# A helical binder for a DUF4364 family protein

Acidic side chains are costly to bury, because they must give up the water around them, while exposed hydrocarbon is favorable to cover. The site studied here, on a DUF4364 family protein from Bacillota, sets aspartates and glutamates beside leucines, an isoleucine and tyrosines. A binder has to accommodate both chemistries within a small area.

Target sequence: MIHDENTNNKLLVLFVLEKLEMPVSEDLLLEMCSIDNNWIPYLYCKQVINEIIQSGLATKISSQSSRTPLVSLTSDGRICLAHFYNDIPLSTQDEVKEFVKQHRINYRKKQEFISDYFKNNDGSYTVSLKIMEVTQTLIDLKLVVATRAIATSIAANWNEKAPEVYRMLYEQLVEN

Starting design, a 63-residue minibinder: MIYVSDLTEQDVRKLKKFIRIRRDKFRRQGASEEEAFELVKGMQPPEIWPAIEVLYREVLAEE

Co-folded model of the target and the binder:
Amino acid sequence: MIHDENTNNKLLVLFVLEKLEMPVSEDLLLEMCSIDNNWIPYLYCKQVINEIIQSGLATKISSQSSRTPLVSLTSDGRICLAHFYNDIPLSTQDEVKEFVKQHRINYRKKQEFISDYFKNNDGSYTVSLKIMEVTQTLIDLKLVVATRAIATSIAANWNEKAPEVYRMLYEQLVEN
Amino acid sequence: MIYVSDLTEQDVRKLKKFIRIRRDKFRRQGASEEEAFELVKGMQPPEIWPAIEVLYREVLAEE
């Protein structure tokens, strides 16, 4: 159990997803775990990613405007990781943390958090909130609110809160 | 055993990228082409070695 290479590879991928704190494409996940860092041999990594999705430890999020689904950690995946966290060698944990920290700027450059608001004819305000990844829309939300002050506050908080909001929506609407 | 014919186009592109990155590193560290080939191949499990051998040669031909 503890020294099963496939199980250890699953835990490592779950850990990477946790530290990223945002959904990422399957392609990017595979590239960072197997190509950039060689933590897991290529086909084993591809297999493990499919297996954690099929077992419900991670899940794919489809976008209406995108050809590429994203992978996100589920509540079951977080619970699994929390129970077996110590099975991941400390040196590997540190490598993942450092890689994610050093490369977050590159991953952020691939995503833009866009907010705006406009006044409606009836005096209310519509707040437009988007997460864009290069050519693909990940989130496109519209909120109707009563006042400009509320619209301004929502728009101002979007840049900081967008990744967590996306994760929360997925967890609430896919997981029960 | 896994051959190139068993791989998708995406698999081929990613494995070639893996080969380029690791070969370049070993070659800069002083490994011969023969040594780099064996080191790069050895980073993958034996069942995919037939495919890696072919893709390695393709990477060399493309340079």

Every structure and effect described here is a prediction, and none rests on a binding measurement. Each mutant is made from the best design so far and compared with it. Replacements are always in the binder.

## 1. I2L, Q10F and L15V

The binder's loop residue I2 rests against target L43. In its first helix, Q10 hydrogen-bonds to target D27 and L15 lies against target Y42.

Computed binding goes down sharply, and the starting design stays. The mutant has no reliable placement on the target. Losing a hydrogen bond and shortening a nonpolar contact could both contribute.

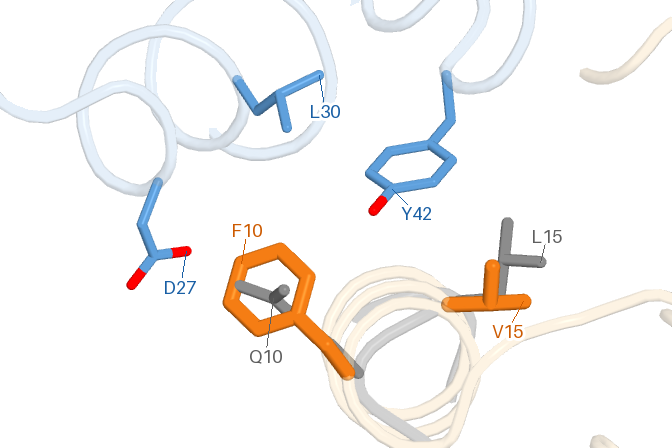
Q10F and L15V near target D27, L30 and Y42, with old side chains in gray, new ones in orange and target residues in blue. These views use one predicted model apiece and draw its polar contacts as dashes; the description keeps to bonds found in a majority of the models.

## 2. K14E and P45F

K14, in the first helix, forms salt bridges with target D27 and E31 and leans on target L30 and Y42. The binder's loop residue P45 touches target P41 and Y44.

The pair brings a large drop in computed binding and is discarded. No dependable complex emerges. A glutamate facing two carboxylates is probably repelled, although removing the proline may also matter.

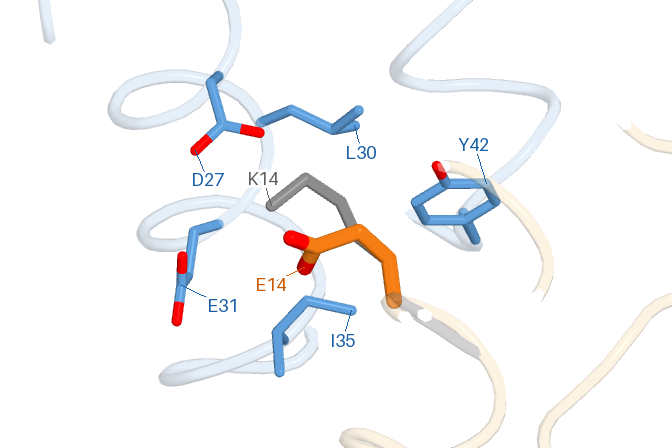
K14E, overlaid on the earlier design's pose, with target D27, L30, E31, I35 and Y42.

## 3. K14H and Q44F

Histidine replaces the same salt-bridging lysine. Phenylalanine replaces the binder's Q44, a loop residue that hydrogen-bonds to the backbone of target Y42.

Again computed binding goes far down, and neither replacement is kept. The binding geometry is uncertain. Histidine is shorter than lysine and mostly neutral, and phenylalanine has no side-chain hydrogen bond to offer, so either could be responsible.

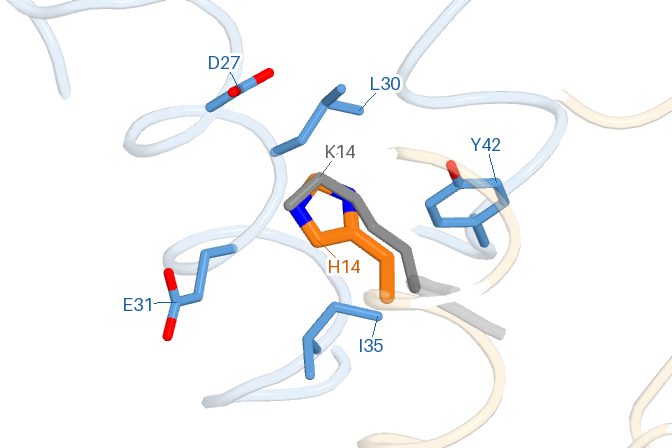
K14H among target D27, L30, E31, I35 and Y42.

## 4. D11F, K14L and M43S

D11, in the first helix, lies against target Y42, hydrogen-bonds to it and pairs with target K46. K14 bridges target D27 and E31, and M43, in the binder's second helix, touches target N38.

This mutant is rejected, with computed binding down steeply. It finds no convincing orientation. So many interactions are removed together that the result says little about leucine alone at position 14.

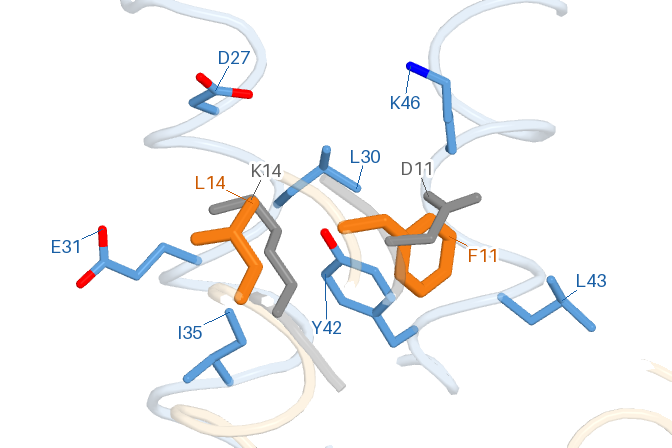
K14L and D11F with target D27, E31, Y42 and K46.

## 5. D11E and K14D

The aspartate that engages target Y42 and K46 grows by one methylene, and the lysine between target D27 and E31 becomes an acid.

Computed binding goes down by a wide margin, so the starting design stands. The model cannot place the mutant with confidence. Charge repulsion at position 14 is a likely cause, and the longer glutamate may also fit its partners poorly.

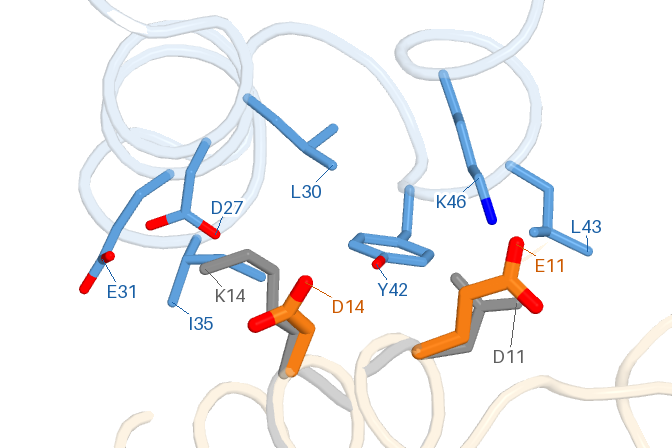
K14D and D11E, overlaid on the earlier design's pose, with target D27, E31, Y42 and K46.

## 6. D11F, P45N and I48M

In the binder, D11 engages target Y42 and K46, P45 meets target P41 and Y44, and I48, in the third helix, rests on target L43.

The result is a large fall in computed binding, and all three are dropped. No trustworthy pose remains. With K14 intact, suspicion turns to the lost aspartate, but the other replacements cannot be excused.

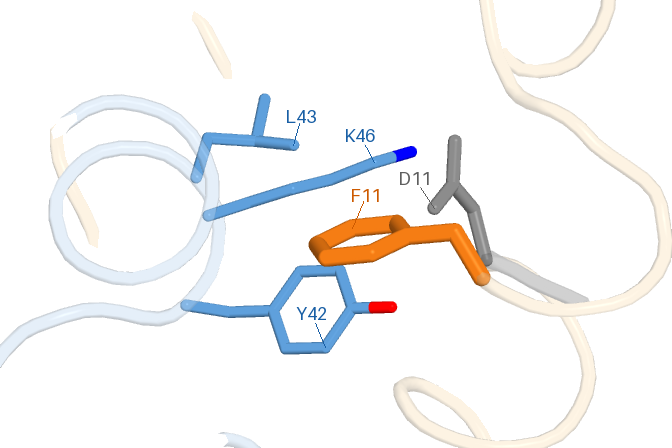
D11F, overlaid on the earlier design's pose, with target Y42, L43 and K46.

## 7. K14F

Phenylalanine alone replaces the lysine that pairs with target D27 and E31 and touches target L30 and Y42.

Computed binding goes up, making this the best design so far. The ring contacts all four residues and also target I35. Binder K17 no longer lies against target E31.

The salt bridges at position 14 thus prove dispensable. A broad nonpolar ring probably gains more by covering this patch than lysine gains from pairing charges near water. The earlier leucine mutant also lacked D11, which may explain its different fate.

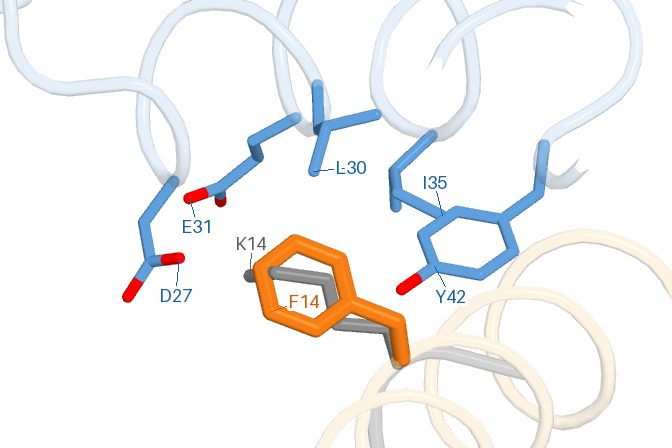
K14F among target D27, L30, E31, I35 and Y42.

## 8. D11Y

One helical turn away, tyrosine replaces the aspartate that hydrogen-bonds to target Y42 and pairs with target K46.

This single replacement sends computed binding sharply down, and D11 is retained. The complex is no longer reliably modelled. Tyrosine is bulky and uncharged, suggesting that this position needs a compact carboxylate, in keeping with the earlier phenylalanine and glutamate mutants.

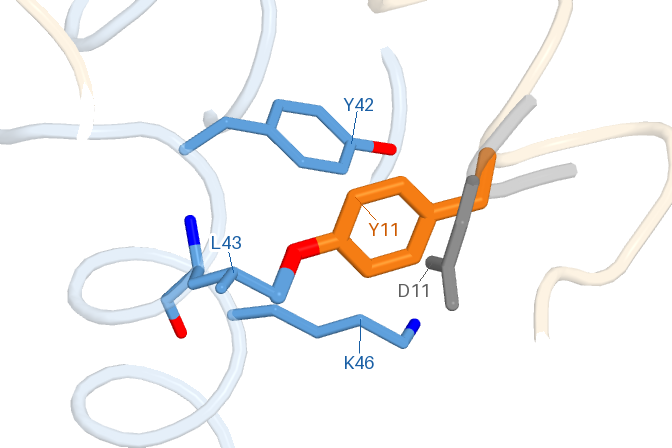
D11Y beside target Y42, L43 and K46.

## 9. I2V and I21K

The binder's I2 rests on target L43, while I21, in the first helix, only grazes target I35.

Computed binding goes up, and both replacements are carried forward. K21 lays its chain against target I35 and forms a salt bridge with target D36. V2 scarcely reaches target L43, but binder L7 now contacts it. Lysine plausibly helps by serving nonpolar and acidic neighbors at once, although its effect is not isolated.

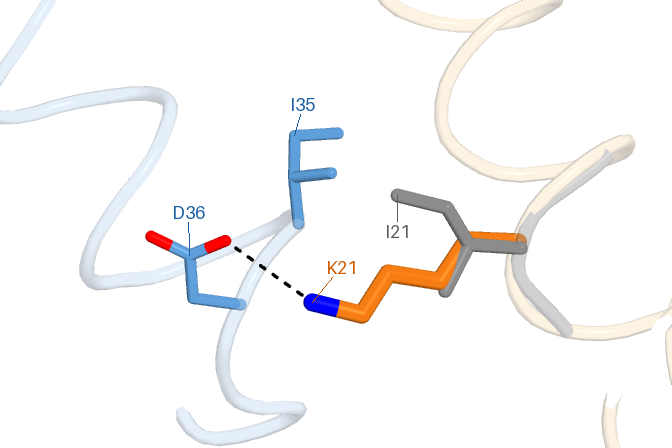
I21K beside target I35 and D36.

## 10. M43L, Q44H and E47D

The binder's M43 touches target N38, and its Q44 now only brushes target P41 and Y42. E47, in the third helix, lies against target Y44.

A steep decline in computed binding rules the mutant out. D47 hydrogen-bonds to target Y44, but the new leucine hardly reaches target N38 and H44 has no stable partner. These modest contact changes do not explain so large a loss.

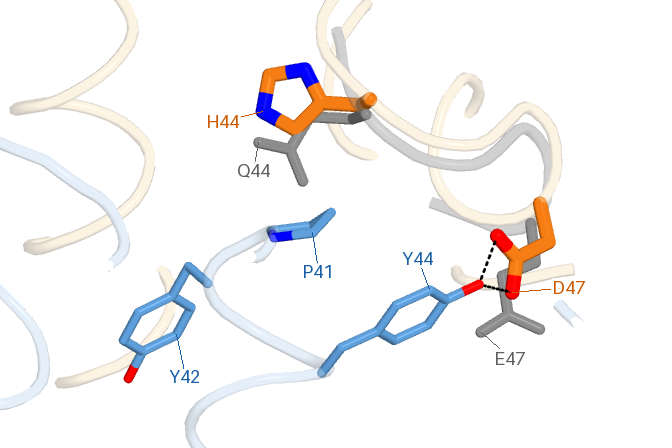
E47D and Q44H near target P41, Y42 and Y44.

## 11. Q10R, A31V and I48T

The binder's Q10 hydrogen-bonds to target D27, its loop residue A31 has no lasting target contact, and its I48 rests on target L43.

With these three, computed binding goes up, giving a new best design so far. R10 forms salt bridges with target E26 and D27. V31 stays clear of the target, and T48 makes only marginal contact with target L43. Arginine's reach to two acids is the likeliest benefit, though it is not tested alone.

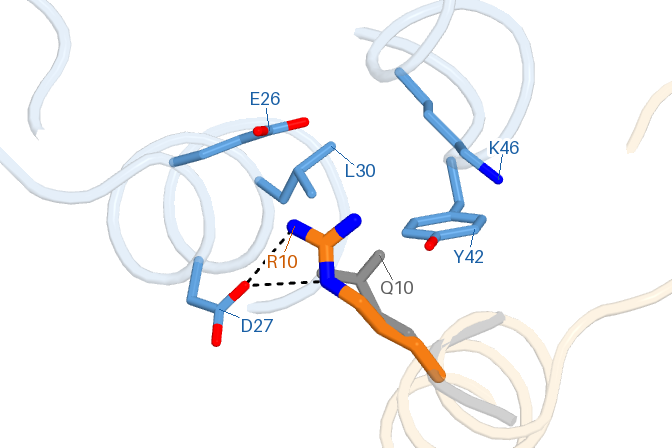
Q10R with target E26, D27, L30, Y42 and K46.

## 12. Q44D

Aspartate replaces the binder's loop glutamine, which lightly touches target P41 and Y42.

Computed binding goes down a long way, and Q44 stays. D44 just grazes target P41, a change too small to account for the result. The shorter, charged side chain may disturb the loop or be costly to desolvate.

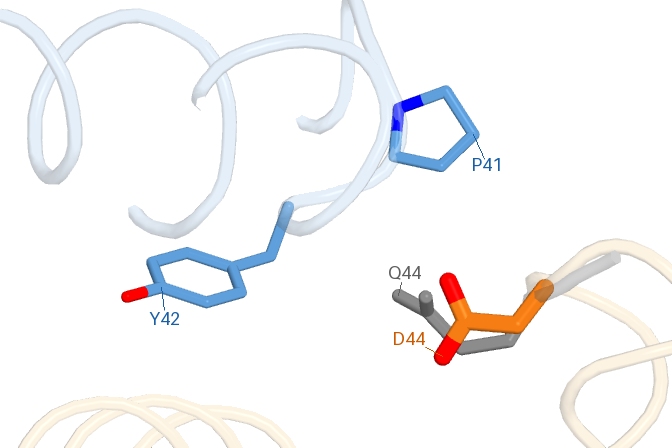
Q44D near target P41 and Y42.

## 13. D11T and F14H

The binder's D11 engages target Y42 and K46, while F14 covers target D27, L30, E31, I35 and Y42.

The pair is set aside after a large fall in computed binding. No well-defined arrangement is predicted. Threonine cannot form the salt bridge and histidine offers a smaller, more polar ring, so both contacts may suffer.

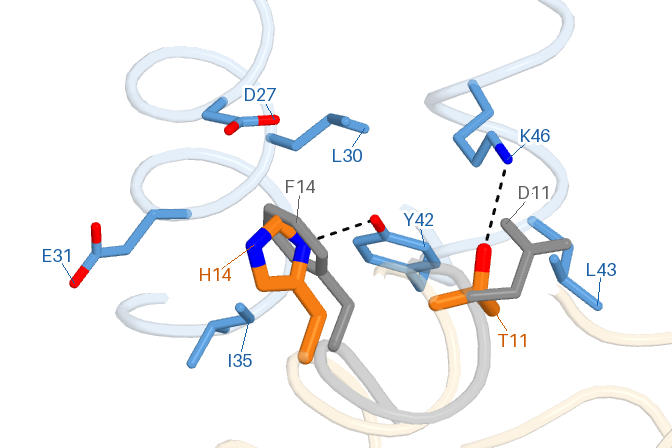
F14H and D11T with target L30, I35, Y42 and K46.

## 14. K21M and P45V

The binder's K21 now lies against target I35 and D36, and its P45 against target P41 and Y44.

Computed binding goes down heavily, and both original residues remain. V45 keeps the proline's partners, but M21 nearly loses touch with its own. Binder V2 takes over target L43 from L7, and binder F18 gains target I35. However, F14 loses target L30, and R10 approaches the like charge of target K46. The binder appears to shift, perhaps through losing the lysine's charge or the proline's rigidity.

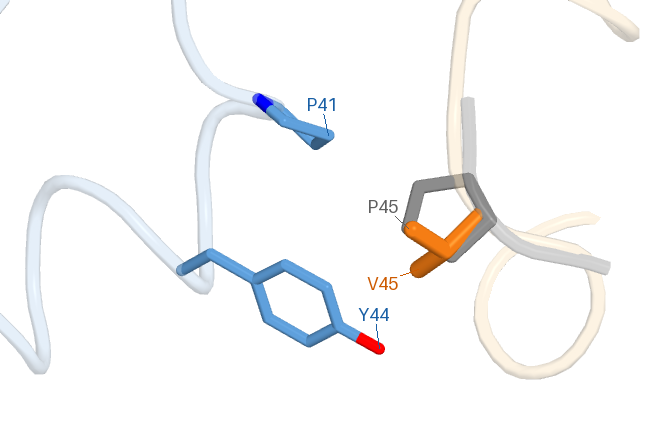
P45V against target P41 and Y44.

## 15. L7A and L15W

The binder's L7, in a loop, contacts target L43, and its L15 lies against target Y42.

Here computed binding goes down, and both leucines are kept. A7 has no persistent contact, while W15 still meets target Y42. Binder R13 gains a salt bridge with target D27, and binder F18 reaches target I35. These additions apparently do not offset uncovering target L43 or accommodating the bulky tryptophan.

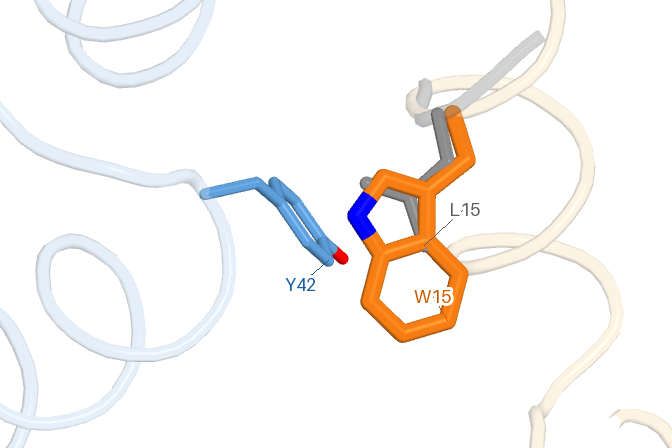
L15W beside target Y42.

## 16. K17R and Q44V

K17, in the first helix, pairs with target E31 and rests on target I35. Binder Q44 skims target P41 and Y42.

Computed binding goes down, leaving the best design so far unchanged. R17 makes only faint contact with target E31, and V44 has no consistent partner. Preserving charge does not preserve the lysine's contacts, though the loop replacement may share the blame.

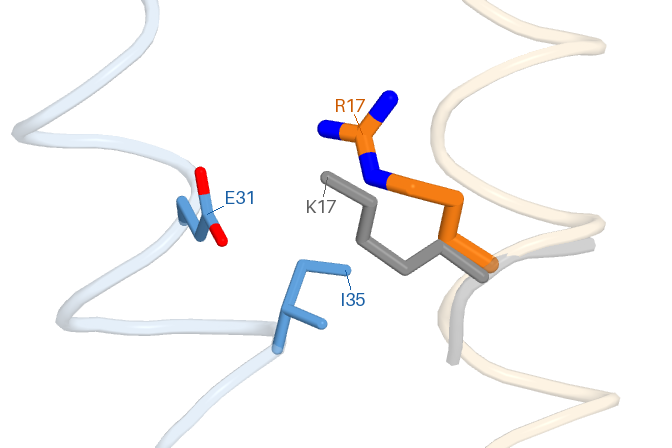
K17R near target E31 and I35.

## What the target asks of a binder

The best design overall is mutant 11, which carries I2V, Q10R, K14F, I21K, A31V and I48T. Its computed binding is far above that of the starting design, and its interface is confidently modelled.

Final design: MVYVSDLTERDVRFLKKFIRKRRDKFRRQGVSEEEAFELVKGMQPPETWPAIEVLYREVLAEE

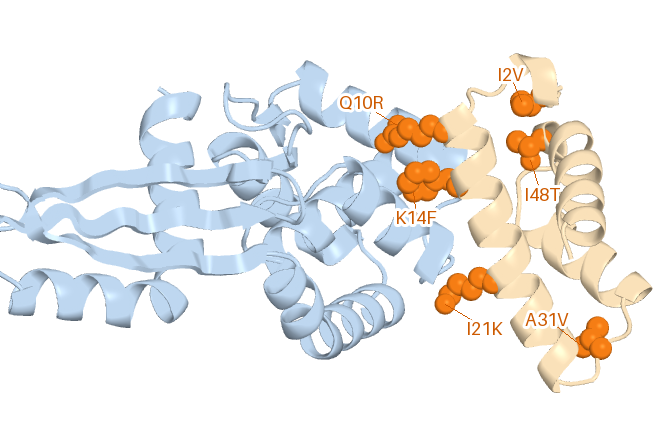
The final complex, with the target in pale blue, the binder in pale orange and side chains that differ from the start as orange spheres.

The predictions favor an interface carried mainly by the binder's first helix. Position 14 suits phenylalanine, spread across target L30, I35 and Y42, and position 11 suits aspartate, paired with target Y42 and K46. These have the clearest support, from single replacements.

Around them, the models favor long basic side chains: R10 for target E26 and D27, K17 for target E31 and I35, and K21 and R22 along target I35 and D36, with R22 hydrogen-bonding to the backbone. Binder L7 and L15 supply nonpolar cover for target L43 and Y42. Binder P45 rests on target P41 and Y44, and binder E47 hydrogen-bonds to that tyrosine.

The predictions argue against a bulky aromatic at binder position 11 and aspartate at position 44, where glutamine is best left despite its sparse contacts. On less direct evidence, they also disfavor acids or histidine at position 14.